Redesigning a Minibinder Against a DUF4265 Protein

The target was a DUF4265 domain-containing protein from Enterobacteriaceae, with this sequence: MEAYLTSKSEFIKVTFRLIQDEDGYPPVSYESVWLKRNSNGEYELDNIPLYIYGVSKGDVITFQKSNDEYVVGGIAKRKGNSTLRIYINEAQQKENVISALKSLGGHIGTSASAALFSLDIPSDIPFLRVDAFLKSKYDDGILDYEDACLQHGDIDPIRVTECERLFNIACTTP

The starting binder had this sequence: MESAEGFSESDIDEVFSRLEASGPSDQPEIFSWTADNGNDYSIIIKGNIARVKNTSKKVVAKFRLEDDEWVLIPV

Predicted structure:
Amino acid sequence: MEAYLTSKSEFIKVTFRLIQDEDGYPPVSYESVWLKRNSNGEYELDNIPLYIYGVSKGDVITFQKSNDEYVVGGIAKRKGNSTLRIYINEAQQKENVISALKSLGGHIGTSASAALFSLDIPSDIPFLRVDAFLKSKYDDGILDYEDACLQHGDIDPIRVTECERLFNIACTTP
Amino acid sequence: MESAEGFSESDIDEVFSRLEASGPSDQPEIFSWTADNGNDYSIIIKGNIARVKNTSKKVVAKFRLEDDEWVLIPV
């Protein structure tokens, strides 16, 4: 048995291919993440996704080798975290928004853009409390936000279905 | 390191473990994660340079890929 990959590093880098729209968004054609091997021999996503739809930190991801890279194969298990993508309209408010989201129990993923970041909402954090804060700031014109991955049980099923439809459009899975 | 406020030697070791799975990149790659210390960081890999930033965009660590090994360099 060749166990060097699993015994040399607890992390594996895998790549998601992204579909860019006519305006060139997202500004990259792929996004790489780290997977960490757990005690059951499964690989859990150990990043806060930025442009990827349909997965959140903790989800069990399968992958396959393609040339000298690992490419995502599928999602074997979902762990209940949700991911939102947040666009700050008022730059002077960004640090206050981030501080508040952290106080609510969220975790922040940054981007190259000063205005864009992602939010990881752990499964044990009330999604509706975080969403109410974001809705208030959206109504005040401070930010826009979008659903990237919705796994909390207290979310309107119609909203979850629409988010899953975006996953099918944004990724190259048939 | 005698301080626990910032980016410790164990935080640097955690980054090395992740960088062992990562190579150089022509296109900038950004990885955001929550460290064992509970803080959120991102690492930006472009070419042979990796920069670790906190959520305030302050660079807390910097690495260069030299002879197929990542090496800690001054910020």
């Amino acid at each position: 048995m060749e166990a060097y990959l699993t015994s040399k590093s607890e992390f594996i880098k895998v790549t998601f291919r992204l579909i860019q729209d006519e305006d060139g968004y997202p500004p990259v054609s792929y996004e790489s993440v780290w997977l960490k091997r757990n005690s059951n021999g499964e690989y859990e996503l150990d990043n806060i996704p930025l442009y990827i739809y349909g997965v959140s930190k903790g989800d069990v991801i399968t992958f396959q080798k393609s040339n000298d890279e690992y490419v995502v194969g599928g999602i074997a298990k979902r762990k209940g975290n949700s991911t939102l993508r947040i666009y700050i309209n008022e730059a002077q408010q960004k640090e206050n928004v981030i501080s508040a989201l952290k106080s609510l129990g969220g975790h922040i993923g940054t981007s190259a853009s000063a205005a864009l970041f992602s939010l990881d909402i752990p499964s044990d954090i009330p999604f509706l409390r975080v969403d109410a804060f974001l809705k208030s700031k959206y109504d005040d014109g401070i930010l826009d936000y979008e659903d990237a991955c919705l796994q909390h049980g207290d979310i309107d099923p119609i909203r979850v279905t629409e988010c899953e439809r975006l996953f099918n459009i944004a990724c190259t899975t048939p | 390191m005698e301080s626990a406020e910032g980016f410790s030697e164990s935080d640097i070791d955690e980054v090395f473990s992740r960088l062992e799975a990562s190579g150089p990149s022509d296109q900038p790659e950004i990885f955001s994660w929550t460290a064992d210390n509970g803080n959120d960081y991102s690492i930006i890999i472009k070419g042979n340079i990796a920069r670790v930033k906190n959520t305030s965009k302050k660079v807390v660590a910097k690495f260069r890929l030299e002879d197929d090994e990542w090496v800690l360099i001054p910020v």

All structures and changes in binding described here were computed predictions, not measurements.

In trial 1, the model suggested that R18M+E20I+Q27Y+I43W left affinity far lower than before. The variant could not be placed reliably on the target. In the starting design, the binder's helical R18 had lain against target F11 and W34 and formed a salt bridge with target D46, which methionine cannot do. Tryptophan may also have been too bulky where binder I43 met target W34. The starting design remained the template.

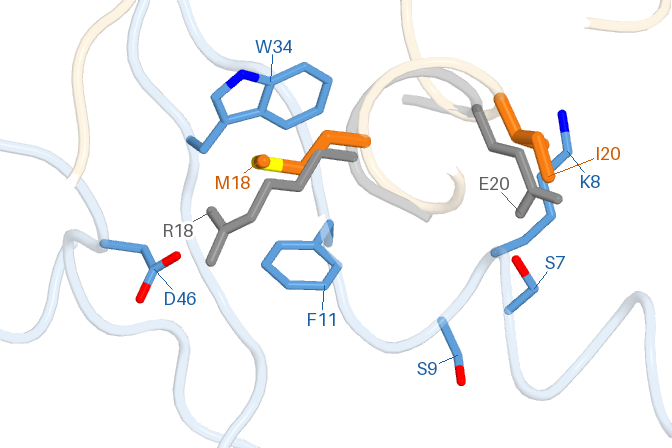
R18M and E20I near target F11, W34 and D46, with old side chains gray, new ones orange and target residues blue. The close-ups each come from a single predicted structure, whose polar contacts are dashed; the text counts only contacts that most of the models share.

What E20K+E29Q did in trial 2 was reduce predicted binding. Binder E20 had only grazed the target, and lysine found no lasting partner. On the binder's first strand, E29 had formed a salt bridge with target K13. Neutral glutamine hydrogen-bonded to the backbone of target Y30 and S32 but gave up that charge pairing, a likely reason for the decline. The template was unchanged.

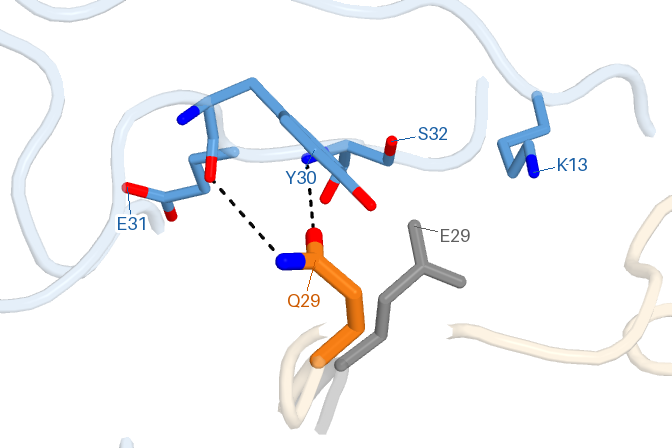
E29Q beside target K13, Y30 and S32.

Owing to E29Y+D40S+S56V, the modelled complex in trial 3 weakened greatly and had no dependable arrangement. Tyrosine removed the charge facing target K13. Serine shortened binder D40, a second-strand residue that had hydrogen-bonded to target H107 and the backbone of target I108. Either loss could have mattered, whereas binder S56 had been peripheral. The variant was discarded.

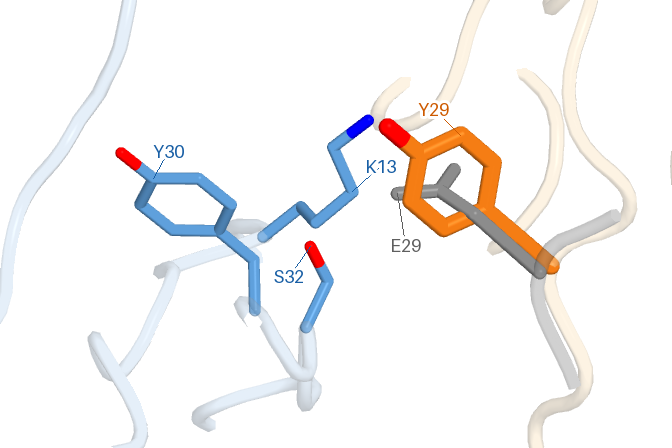
E29Y with target K13, Y30 and S32.

Within the binder, the R18K+E20Q+G38F substitutions of trial 4 decreased predicted affinity and were not kept. Binder K18 preserved the salt bridge to target D46 but lacked arginine's hydrogen bond to that residue's backbone. The new F38 rested against target H107, while binder T34 lost its hydrogen bond to the same histidine. Added bulk may thus have come at the expense of polar contacts.

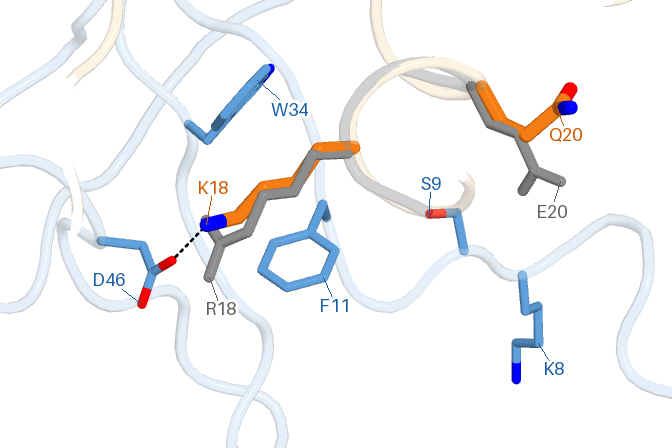
R18K and E20Q near target F11, W34 and D46.

The predicted consequence of E29D+W33F+T55V in trial 5 was strengthened binding. The shorter D29 still paired with target K13 and hydrogen-bonded to target S32. Binder F33 lost tryptophan's contact with target W34, and V55, in a loop, stayed against target I108 without threonine's hydrogen bond to K102. Binder R18 gained a hydrogen bond involving target W34, but the contacts did not clearly explain the improvement. This variant became the template.

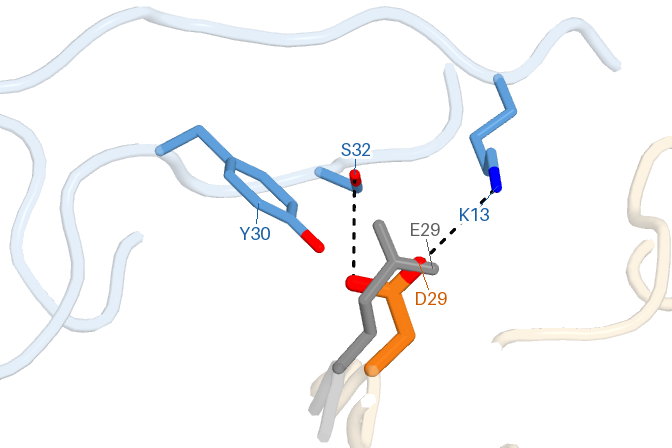
E29D beside target K13, Y30 and S32.

In trial 6, the model suggested that D40S+I43Y+V55L left affinity much lower, with no convincing binding mode. In the template, D40 formed a salt bridge with target K102 in addition to its hydrogen bonds, and serine has neither the charge nor the reach to replace it. Larger side chains at binder positions 43 and 55 may also have crowded target W34 and I108. The template stood.

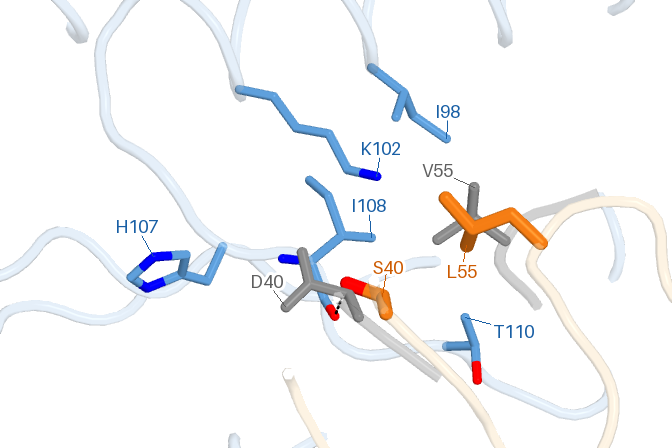
D40S and V55L near target K102, H107 and I108.

What R18H+K57R did in trial 7 was sharply reduce predicted binding. Binder H18 still touched target F11 and W34, but its link to target D46 became a hydrogen bond instead of a salt bridge, as suits a shorter, mostly neutral side chain. In the binder's loop, R57 kept lysine's hydrogen bond to the backbone of target S111 and lost the one to S113. Both substitutions were dropped.

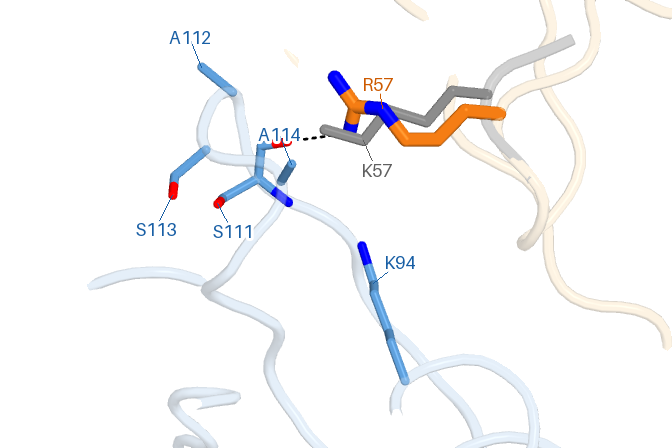
K57R near target K94, S111 and S113.

Owing to S32N+F33V, the modelled complex in trial 8 strengthened. Like the serine before it, binder N32 hydrogen-bonded to target N47 and I48, but it also fitted against N47 and G109. Neither phenylalanine nor valine at binder position 33 held a steady contact. The fuller fit of asparagine was a plausible cause, although binder V55 also gained contact with target I98. The pair entered the template.

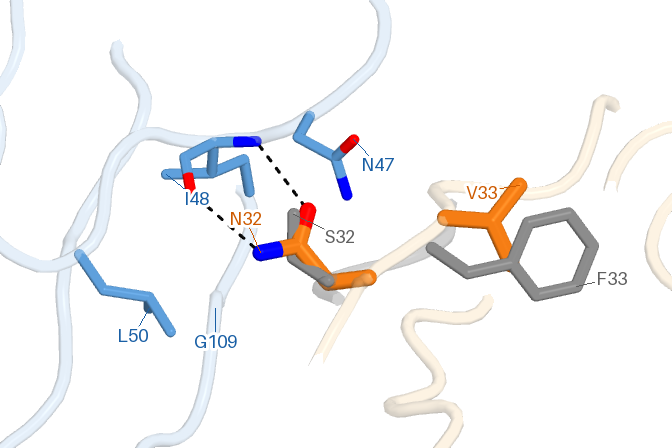
S32N and F33V near target N47, I48 and G109.

Within the binder, the R18K+L19I+A21M substitutions of trial 9 greatly decreased predicted affinity. The binder shifted on the target, and its K18 made no salt bridge with target D46. Binder A21 had nestled against target F11 and I12, whereas methionine lay against F11 and W34. Binder S17 and S22 lost their contacts with those two aromatic residues, suggesting that the longer side chain had displaced the helix. The template was retained.

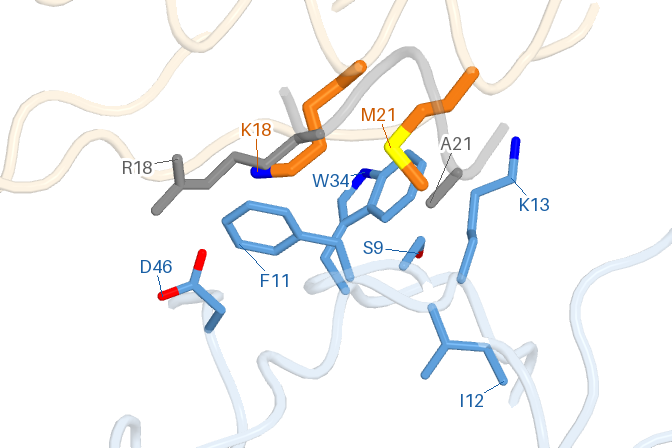
A21M and R18K among target F11, I12, W34 and D46.

The predicted consequence of R18K+A21I+I30V+D40Y in trial 10 was severely weakened binding, without a trustworthy structure for the complex. Branched isoleucine needed more room than alanine beside target F11 and I12, and tyrosine replaced the compact acid that had engaged target K102, H107 and I108. With binder positions 18 and 30 also altered, no single cause could be assigned. Nothing was carried forward.

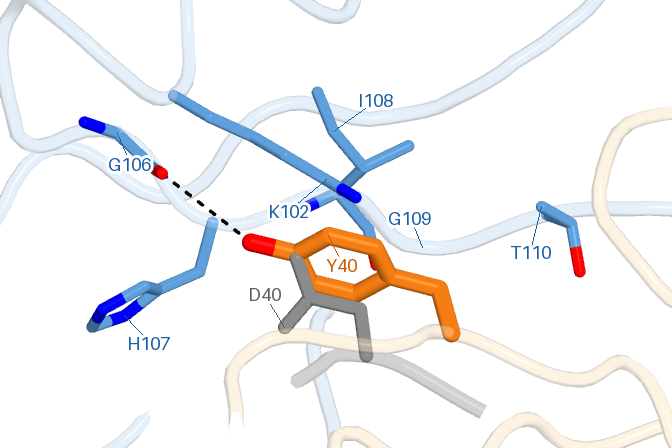
D40Y near target K102, H107 and I108.

In trial 11, the model suggested that Q27E+F31H+K57E left affinity higher than before. Binder H31 kept phenylalanine's contacts with target K13, S32, V33 and W34 and added a hydrogen bond to N47, which a phenyl ring cannot make. Binder K57 had sat near the like charge of target K94; glutamate gave up its hydrogen bonds to the target backbone but turned that repulsion into a salt bridge. Either change could have helped, while binder E27 made no lasting contact. All three joined the template.

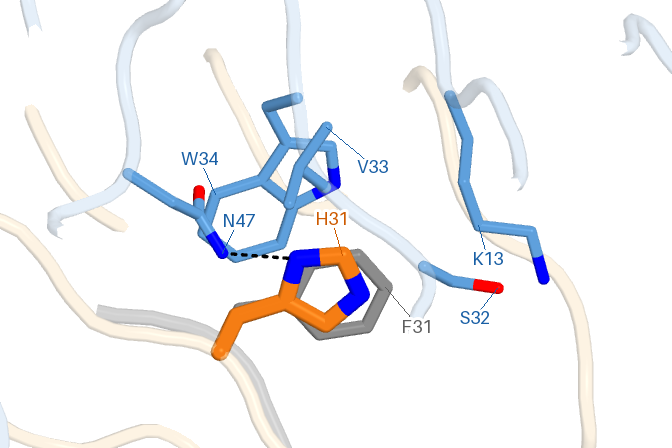
F31H among target K13, V33, W34 and N47.

What S17A+V55T did in trial 12 was leave predicted binding about as it was. Binder A17 touched target F11 just as serine had. Binder T55 stayed against target I108 but lost valine's contact with I98, and binder D40 lost its salt bridge to target K102. These contacts appeared dispensable here, unless the two substitutions offset each other. The template was not replaced.

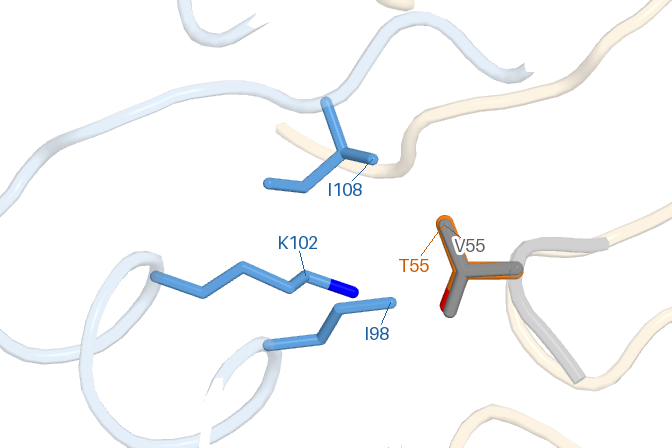
V55T near target I98, K102 and I108.

Owing to M1F+S3E+D29E+V55T, the modelled complex in trial 13 strengthened. The two N-terminal positions had no steady contact with the target before or after. The longer E29 kept the salt bridge to target K13 and also lay against K13 and S32, while T55 this time hydrogen-bonded to target K102. Binder L19 met target W34, and binder N32 paired backbone to backbone with target I48. Since V55T had brought no gain in the preceding trial, it probably did not account for this one alone. The variant became the template.

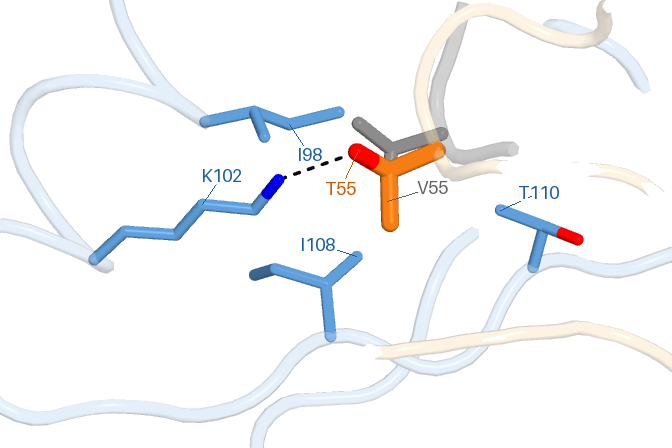
V55T near target I98, K102, I108 and T110.

Within the binder, the R18A+E29D+N32K substitutions of trial 14 decreased predicted affinity steeply, and the model found no reliable placement. Alanine removed both the charge facing target D46 and the long side chain covering target F11 and W34. Lysine may have fitted poorly where asparagine had met target G109 and T110. Aspartate at binder position 29 had been tolerated earlier, making it the least likely cause. The set was rejected.

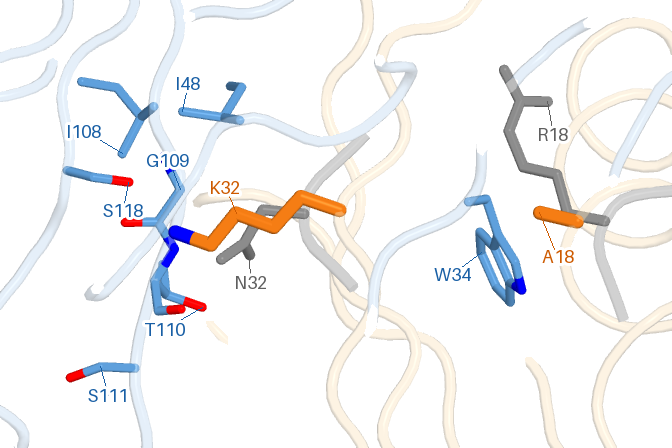
N32K and R18A laid onto the template's pose, near target W34, I48, G109 and T110.

The predicted consequence of A21L+T34E+G38S+D40V in trial 15 was greatly weakened binding, with the binder's position left uncertain. Binder T34, G38 and D40 had all contacted target H107, so that whole patch was altered at once, and valine could not supply aspartate's side-chain hydrogen bonds. Leucine also added bulk beside target F11 and I12. The template stayed as it was.

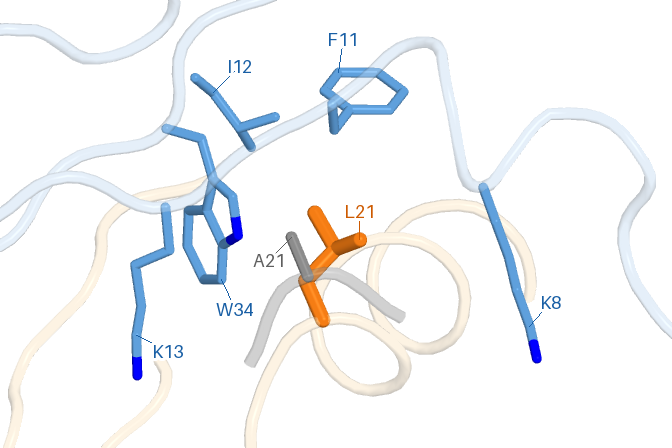
A21L beside target F11, I12 and W34.

In trial 16, the model suggested that E20Y+I30H+N32L left affinity far lower, and no credible complex emerged. Binder E20 and I30 had made little or no contact. Binder N32, however, had hydrogen-bonded to the backbone of target T110. Leucine is similar in size but has no polar side-chain group, so it may have left that backbone without a partner. These substitutions were set aside.

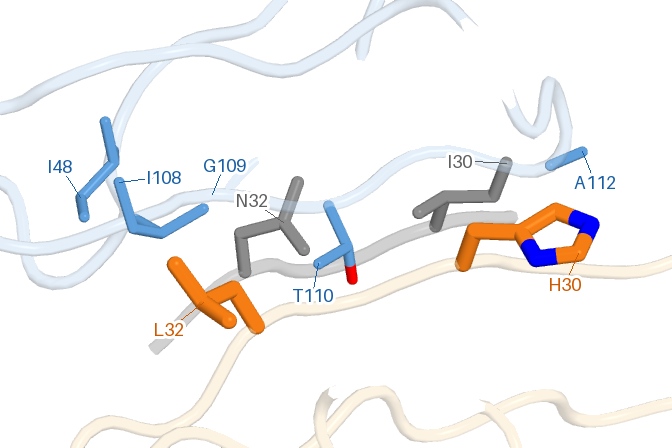
N32L and I30H near target I48, G109, T110 and A112.

What R18K+E27D+E29K+D40N did in trial 17 was reduce predicted binding drastically, leaving no well-defined complex. Binder K29 put a positive charge where glutamate had paired with target K13, probably exchanging attraction for repulsion. Binder N40 kept aspartate's shape beside target H107 but not its charge, and K18 lacked arginine's broad hydrogen-bonding group. The template was kept.

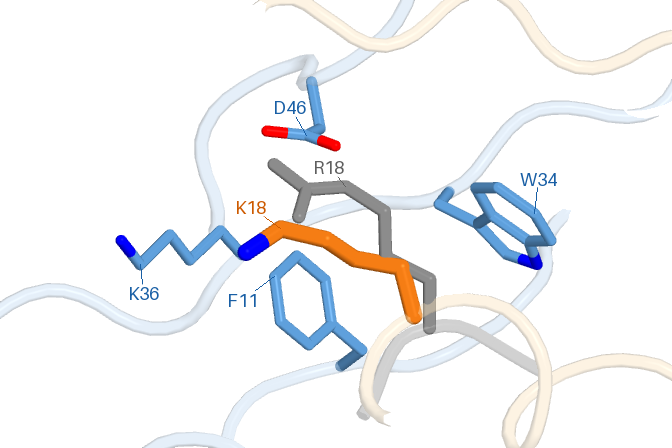
R18K laid onto the template's pose, near target F11, W34 and D46.

Owing to S17A+H31M+N32S+F63H, the modelled complex in trial 18 weakened greatly. Binder M31 still touched target W34 but lost histidine's hydrogen bond to N47. Binder S32 lay against target L50, away from I48 and T110, and the binder shifted, pulling its A21 off target F11 and I12. Binder position 63 stayed out of contact. Because A17 and S32 had each been tolerated before, the loss of the ring at position 31 was a reasonable, though unproven, explanation. The variant was not adopted.

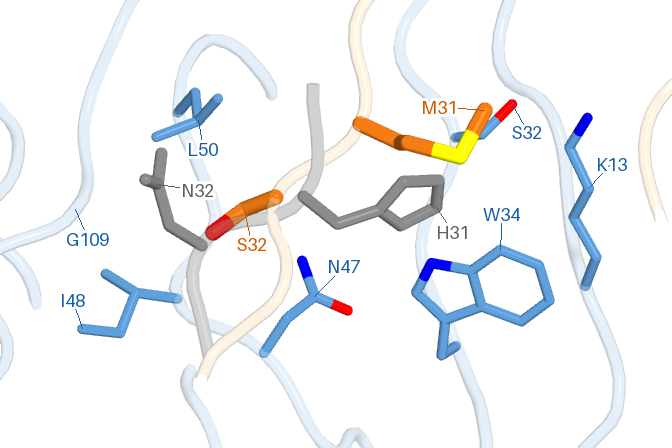
N32S and H31M near target W34, N47, I48 and L50.

The best design was the template from trial 13, which had a confidently modelled interface and was predicted to bind far better than the start. It carried M1F+S3E+Q27E+F31H+S32N+W33V+K57E, positions 29 and 55 having returned to their original residues. Its sequence was: FEEAEGFSESDIDEVFSRLEASGPSDEPEIHNVTADNGNDYSIIIKGNIARVKNTSEKVVAKFRLEDDEWVLIPV

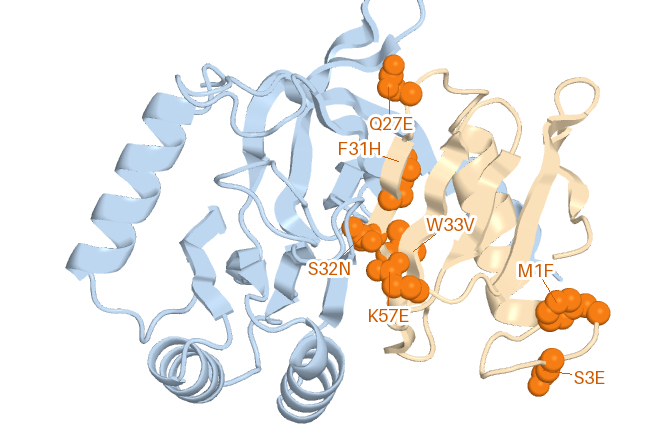
The final complex, with the target pale blue, the binder pale orange and side chains that differ from the start shown as orange spheres.

Since every trial combined substitutions, the preferences at individual positions remained inferences. On the binder's helix, the predictions favored R18, which covered target F11 and W34 while pairing with D46, and a small A21 against target F11 and I12. On the first strand, they favored an acid at position 29 for target K13, a ring at 31 against target W34, preferably histidine to reach N47, and a compact polar residue at 32, preferably asparagine, between target I48 and T110. Elsewhere they favored D40 at target H107 and I108, isoleucine at 43 against target W34, threonine or valine at 55 against target I108, and glutamate at 57 opposite target K94.

Every variant that replaced binder R18 or D40, enlarged A21 or I43, or removed the negative charge at position 29 was predicted to bind worse, as were those with lysine or leucine at position 32. Overall, the predictions favored complementary charges and closely fitting polar groups over added hydrophobic bulk.